An isoleucine on a helix of the target, the phosphotransferase system protein HPr from Bacillaceae, offered a greasy knob for a binder to close around. The site ran from there across a neighbouring helix and a largely nonpolar loop.

Target sequence: MEVKESFHIDRNGSHQMINLVQQANQFQSYIVLETNNKVVNCKSLISISAFLVPSENITLKAVGDDAKEAVTTLQRLFK

Starting minibinder, 66 residues: SPEEKAKEFEKVFSETREALYKKGLYSDEEIEEALEIKKEKYEKRPEYREFVISILKIMLNHLLNN

Modelled complex:
Amino acid sequence: MEVKESFHIDRNGSHQMINLVQQANQFQSYIVLETNNKVVNCKSLISISAFLVPSENITLKAVGDDAKEAVTTLQRLFK
Amino acid sequence: SPEEKAKEFEKVFSETREALYKKGLYSDEEIEEALEIKKEKYEKRPEYREFVISILKIMLNHLLNN
């Protein structure tokens, strides 16, 4: 099952980095952030830290049995 | 001040590098590649400098407390 949600990360998005990685690791799904030309695994702190920039539109994508719950939970970090 | 900000970056960058190696969860290549990306953003994108320092501080604090 594949679930996607697009949203905007504001310039304070760095404050949610640890929470994103920690919560993503609670799900069995494969979970990535996608932009125009980059895809990065949400379960990897080192990769996420290199990926994040201030003020960008991104897509959260999850693939797996718990993908809907994963996207629903994780998108709340960026509201 | 720009001089204080540059010293802040160098300190947190160096400490984060040490913490990443000490953690033992990442290869040397993963660590150096990720840090090079951050250093390039810091040096070449003035509008990113505070964000890069913030990311490094958040990572360092997490690595030291976990």
């Amino acid at each position: 099952m594949e679930v996607k949600e697009s949203f905007h990360i504001d310039r304070n998005g760095s404050h949610q980095m640890i929470n994103l990685v920690q919560q993503a690791n609670q799900f069995q799904s494969y979970i990535v952030l996608e932009t125009n030309n980059k895809v990065v695994n949400c379960k990897s702190l080192i990769s996420i830290s290199a990926f994040l920039v201030p003020s960008e539109n991104i897509t959260l994508k999850a693939v797996g049995d718990d993908a809907k719950e994963a996207v629903t939970t994780l998108q709340r970090l960026f509201k | 001040s720009p001089e204080e900000k540059a010293k802040e970056f160098e300190k947190v960058f160096s400490e984060t590098r040490e913490a990443l190696y000490k953690k033992g969860l990442y290869s040397d290549e993963e660590i150096e590649e990720a840090l090079e990306i951050k250093k390039e953003k810091y040096e070449k994108r003035p509008e990113y400098r505070e964000f890069v320092i913030s990311i490094l501080k958040i990572m360092l604090n997490h690595l030291l407390n976990n």

The knob, target Ile46, lay against binder Leu20, Tyr26 and Ala34. The binder's second helix continued past target Ser49 and Ala50, while its third covered target Ser14, Met17 and Ile18 and reached the Leu52 to Pro54 loop. All structures and binding changes here were computed, and none was observed experimentally. Each variant was compared with the reference, the best design up to that point.

## Trial 1: Ile58Ser

After Ile58Ser, the predicted affinity was far lower. On the binder's third helix, Ile58 had rested against target Ser14, Met17 and Ile18. Serine no longer reached Met17, and binder Phe51 also lost target Ser14. A small polar group probably left this nonpolar patch poorly covered.

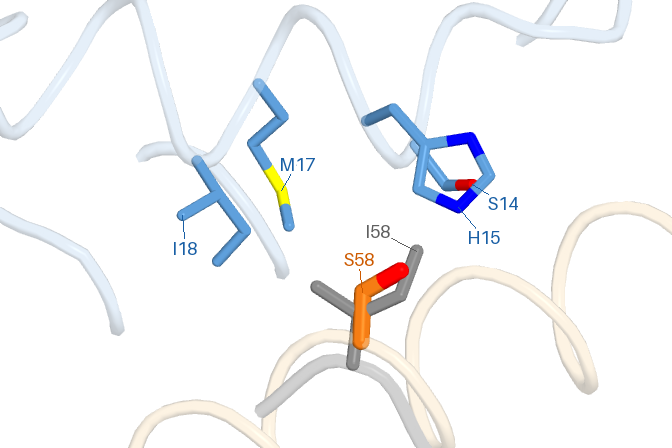
Ile58Ser beside target Ser14, Met17 and Ile18, with the old side chain gray, the new one orange and target residues blue. Throughout, dashed lines are the polar contacts of just the one model drawn; some don't hold up in repeat predictions, and the text doesn't count them.

## Trial 2: Tyr26Leu, Tyr48Ala, Phe51Thr

Tyr26Leu, Tyr48Ala and Phe51Thr, when placed in the reference, shifted predicted binding sharply for the worse. Binder Tyr26 had touched target Ile46, and the other two rings had covered target Val53 and Pro54. The variant could not be placed reliably, so lost aromatic packing was only a plausible cause.

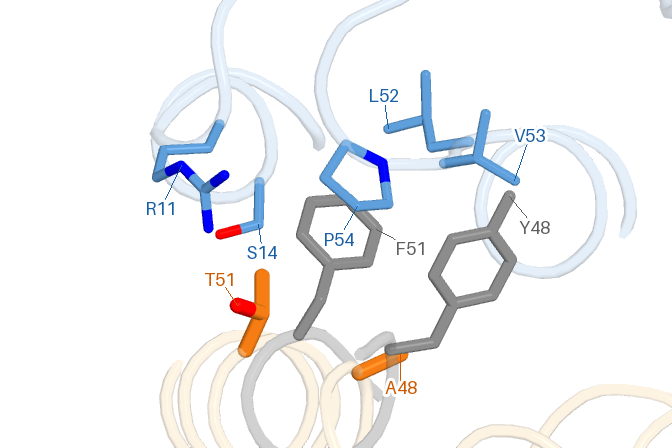
Phe51Thr and Tyr48Ala, overlaid on the reference pose, near target Leu52, Val53 and Pro54.

## Trial 3: Ile31Leu

The Ile31Leu variant's computed affinity was roughly maintained, and the reference stayed. Ile31, on the binder's second helix, had only grazed target Ile46, and leucine made no lasting contact. Binder Tyr26 gained a hydrogen bond to the Ile46 backbone while binder Ser54 lost one to target Ser14, perhaps an even trade.

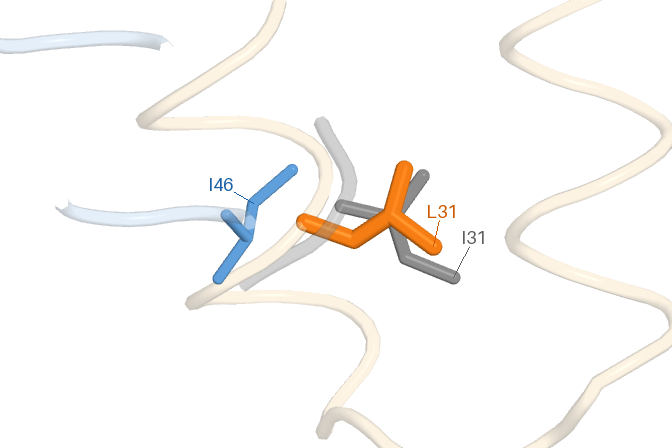
Ile31Leu beside target Ile46.

## Trial 4: Lys38Asn, Phe51Arg, His62Val

If tested, Lys38Asn with Phe51Arg and His62Val was expected to come out far behind the reference. Binder Lys38 had hydrogen-bonded to target Ser49, Phe51 had covered the target's loop, and His62 had met target Ile18 and Leu45. No dependable complex emerged. A charge against the nonpolar loop may have been costly, but the three effects could not be separated.

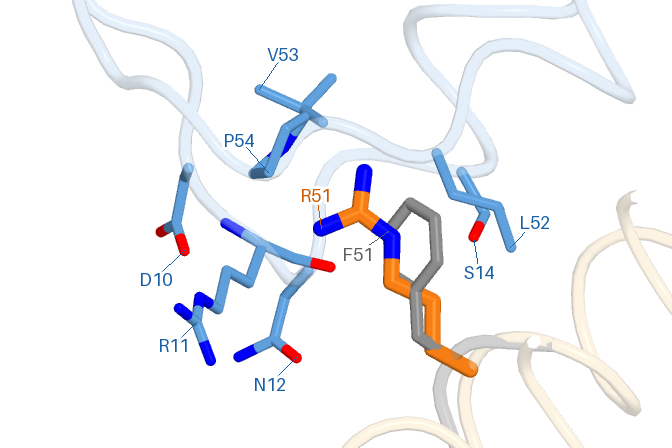
Phe51Arg near target Arg11, Ser14 and Leu52 to Pro54.

## Trial 5: Tyr26His, Tyr48Leu, Phe51Asn

Due to Tyr26His, Tyr48Leu and Phe51Asn, the modelled interaction was severely undermined. The binder rings replaced in trial 2 again gave way to smaller side chains, and the binding geometry was again uncertain. Polar histidine and asparagine were presumably poor partners for target Ile46 and the nonpolar loop.

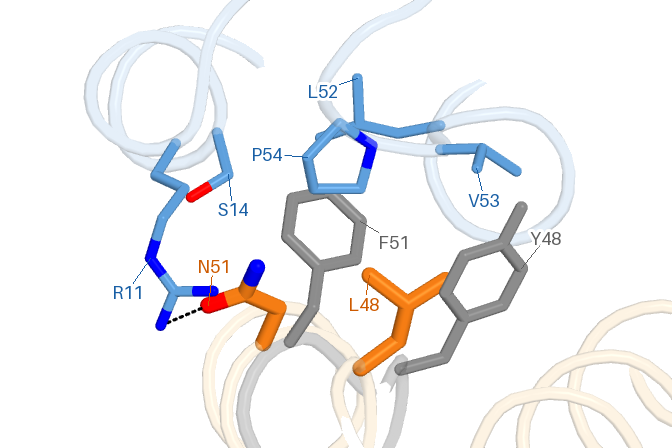
Phe51Asn and Tyr48Leu near target Ser14, Val53 and Pro54.

## Trial 6: Met59Leu

After Met59Leu, the predicted affinity was higher. This third-helix position exchanged contacts with target Met17 and Ser49 for one with Leu45, and binder Lys38 settled against target Ala50. Branched, less flexible leucine may have fitted the space more neatly. The mutation was carried forward.

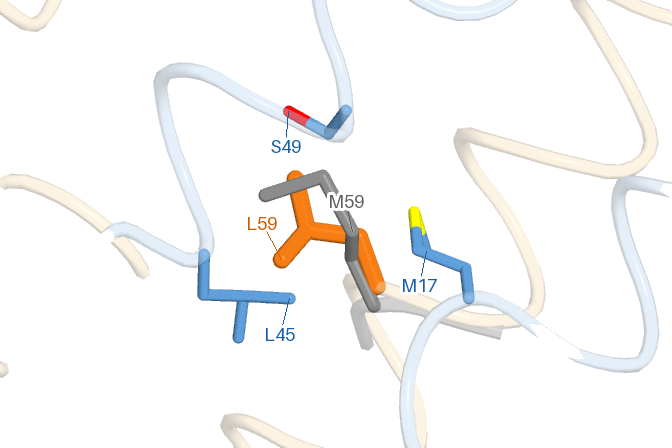
Met59Leu among target Met17, Leu45 and Ser49.

## Trial 7: Lys41Phe

Lys41Phe, when placed in the reference, shifted computed binding favorably and was kept. On the binder's second helix, Lys41 had hydrogen-bonded to the backbone of target Ala50 and touched Val53. Phenylalanine retained only the Val53 contact, which probably suited a nonpolar group. Binder Lys38 also traded its contacts with target Ser49 for hydrogen bonds to the Ala50 and Leu52 backbone, which may have helped.

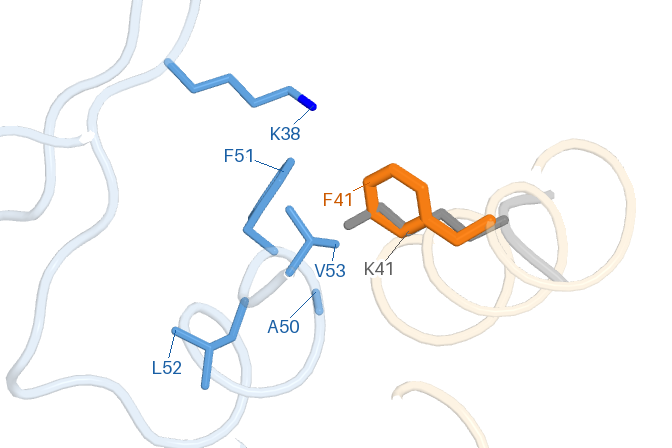
Lys41Phe near target Ala50, Leu52 and Val53.

## Trial 8: Ile37Tyr, Tyr48Phe, Leu59Phe

With Ile37Tyr, Tyr48Phe and Leu59Phe, the variant's predicted affinity decreased steeply. Binder Ile37 had lain against target Ala50 and Phe51, Tyr48 against target Val53 and Pro54, and Leu59 against target Leu45. New rings at 37 and 59 may have crowded the interface, though there was no trustworthy structure to confirm it.

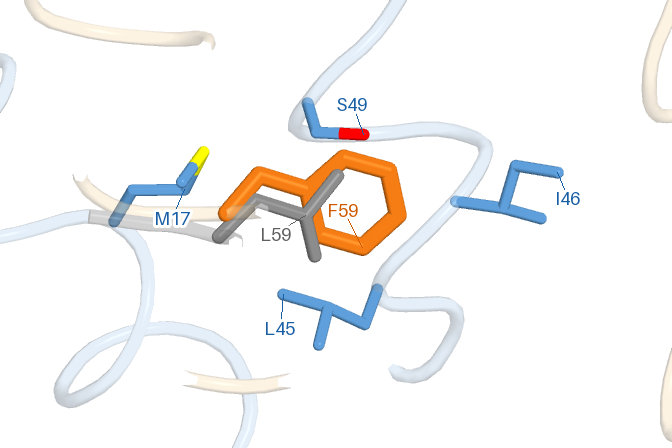
Leu59Phe among target Met17, Leu45, Ile46 and Ser49.

## Trial 9: Lys5Glu, Phe41Ile, Tyr48Val

If tested, Lys5Glu with Phe41Ile and Tyr48Val was expected to come out ahead, and all three entered the reference. Binder Ile41 preserved the contact with target Val53, while Val48, in a binder loop, kept target Pro54 but released Val53. Position 5, on the binder's first helix, had no steady target contact before or after. Compact branched side chains apparently sufficed at 41 and 48, but the contacts did not explain the gain.

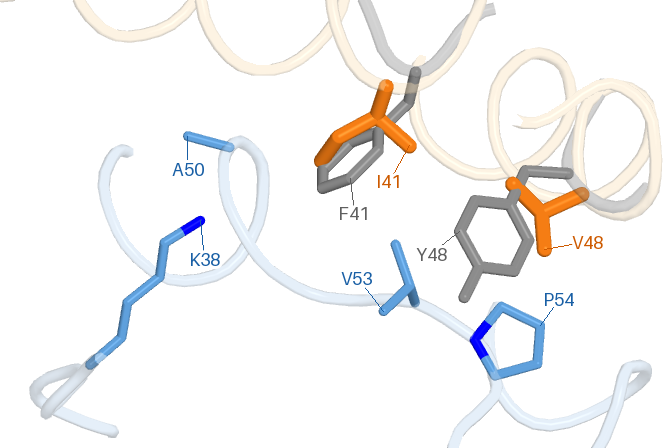
Phe41Ile and Tyr48Val near target Ala50, Val53 and Pro54.

## Trial 10: Leu59Tyr

Due to Leu59Tyr, the predicted interaction was greatly weakened. Tyrosine kept target Leu45 and added Ile46 and Ser49, and binder His62 also reached Leu45. More contacts therefore did not mean a better fit. The bulky ring and its hydroxyl were probably hard to accommodate where leucine had sat.

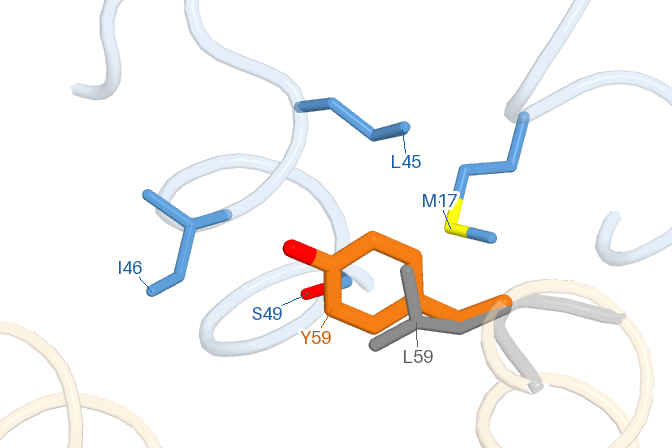
Leu59Tyr against target Leu45, Ile46 and Ser49.

## Trial 11: Glu30Trp, Ile55Tyr, His62Glu

After Glu30Trp, Ile55Tyr and His62Glu, the computed affinity was much lower. Binder Glu30 had brushed target Ile46, Ile55 had nestled among target Ser14, Met17 and Ser49, and His62 had touched target Ile18. With the new arrangement unresolved, both added bulk and a charge beside Ile18 remained possible causes.

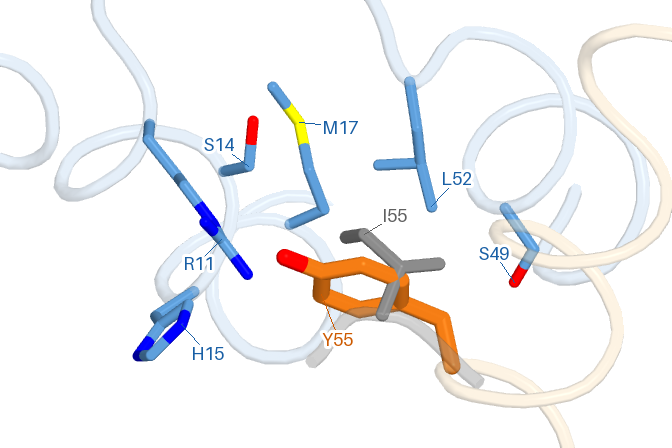
Ile55Tyr near target Ser14, Met17 and Ser49.

## Trial 12: Ala34Gly

Ala34Gly, when placed in the reference, shifted modelled binding very unfavorably. The alanine methyl had pressed on target Ile46, and without it no convincing binding mode was found. Glycine also tends to destabilize helices, so the mutation may have both removed packing and loosened the binder's second helix.

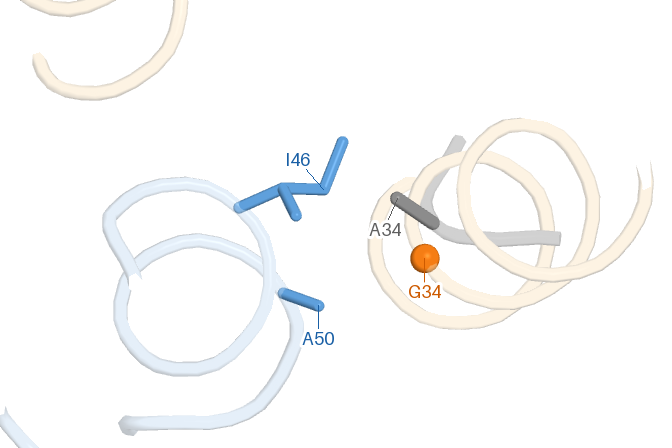
Ala34Gly beside target Ile46 and Ala50.

## Trial 13: Ile55Val

The Ile55Val variant's predicted affinity was about the same, and the reference kept isoleucine. Valine, one carbon smaller, still reached target Ser14, Met17 and Ser49 from the third helix, which probably explained the tolerance. Binder Lys38 added packing with target Ser49, and the backbone of binder Glu47 hydrogen-bonded to target Arg11, without clear net benefit.

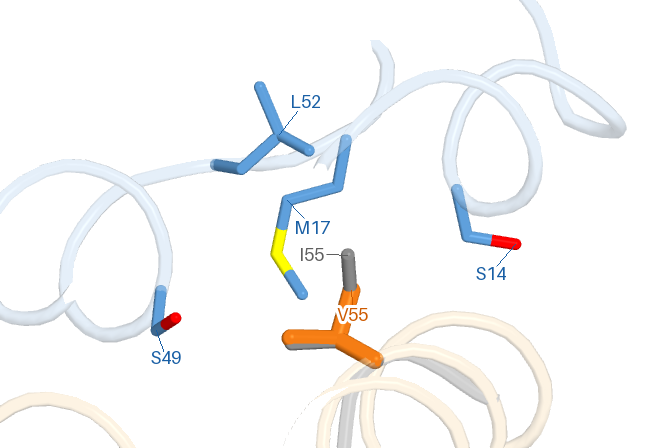
Ile55Val among target Ser14, Met17 and Ser49.

## Trial 14: Glu30Phe

If tested, Glu30Phe was expected to fall far behind the reference. The second-helix glutamate had only skimmed target Ile46, and the variant's placement was uncertain, so contacts did not account for the loss. As tryptophan here had also accompanied a large drop, this edge may have lacked room for a ring.

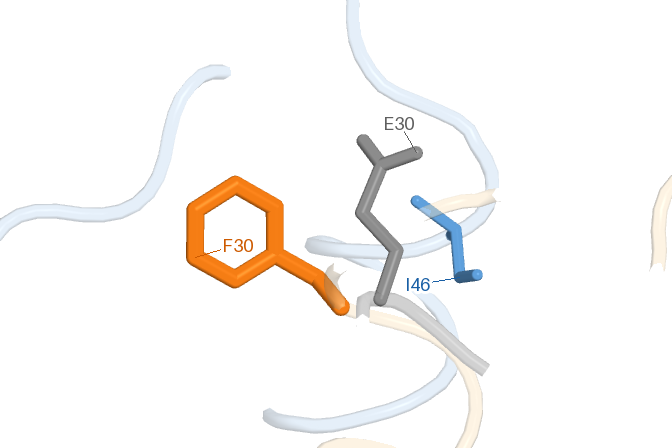
Glu30Phe, overlaid on the reference pose, beside target Ile46.

## Trial 15: Phe51Asp, Ser54Glu, His62Tyr

Due to Phe51Asp, Ser54Glu and His62Tyr, the computed interaction was undermined. In the reference, binder Phe51 spanned target Ile9, Arg11, Gly13, Ser14 and Leu52 to Pro54. Aspartate kept only Arg11 and Pro54, forming a salt bridge to Arg11, as did binder Glu50, and a hydrogen bond to target His15.

Binder Glu54 leaned on target His15 in place of serine's hydrogen bond to Ser14, and Tyr62 touched target Leu45 as well as Ile18. Binder Ile41, Ile55 and Ile58 lost or exchanged packing partners. The new polar contacts apparently could not repay the lost nonpolar burial.

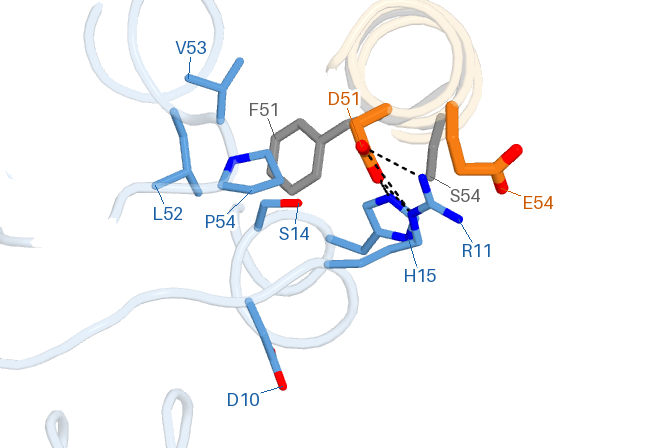
Phe51Asp and Ser54Glu near target Arg11, Ser14, His15 and Pro54.

## Trial 16: Ile37Met

After Ile37Met, the predicted affinity was essentially unchanged, and the mutation was not kept. From the second helix, methionine held target Ala50 but lost target Phe51. Binder Val48 took over target Val53 from Ile41, and binder His62 gained target Leu45, small shifts that may have cancelled out.

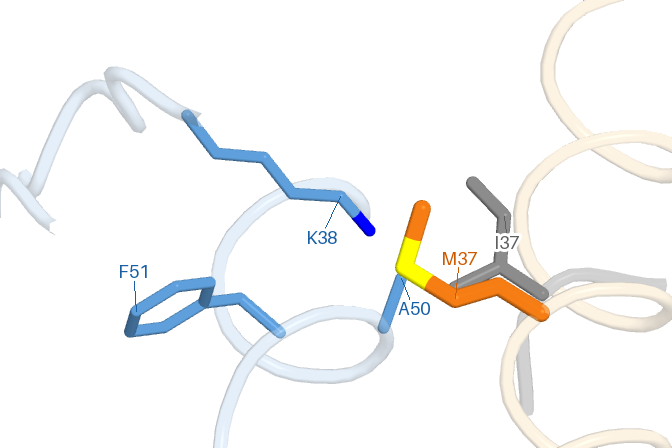
Ile37Met beside target Ala50 and Phe51.

## The best design and what the target favored

The best design came from trial 9. It differed from the start by Lys5Glu, Lys41Ile, Tyr48Val and Met59Leu, and was predicted to bind far better, with a confidently modelled interface.

Final sequence: SPEEEAKEFEKVFSETREALYKKGLYSDEEIEEALEIKKEIYEKRPEVREFVISILKILLNHLLNN

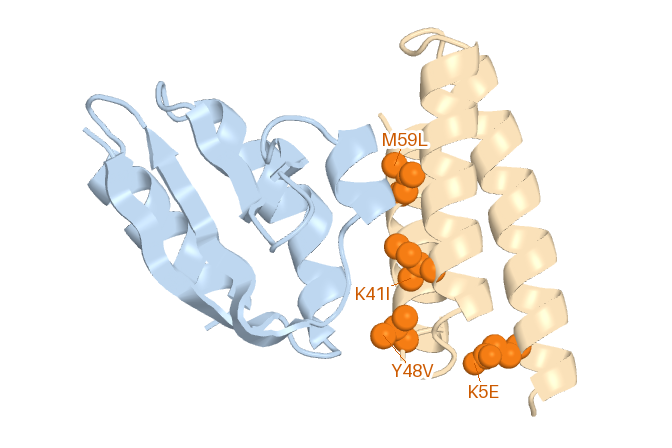
The final complex, with the target pale blue, the binder pale orange and side chains that differ from the start as orange spheres.

The predictions favored a closely fitted nonpolar face. Single mutations gave the clearest support to binder Ala34 against target Ile46, Ile58 over target Met17 and Ile18, and Leu59 against target Leu45. Binder Phe51 bridged the target's loops, and every variant lacking it fared worse, although it was never changed alone. The same caution applied to binder Tyr26 and His62, and to the hydrogen bonds from binder Lys38 to the target backbone and Ser54 to target Ser14.

Beside target Val53 and Pro54, the predictions favored a nonpolar residue at binder position 41 and accepted valine at 48. They also allowed isoleucine or valine at 55, and isoleucine or methionine at 37. They disfavored glycine at 34, serine at 58, aromatic rings at 30 or 59, and combinations that put a polar or charged residue at 51, even when it gained a salt bridge.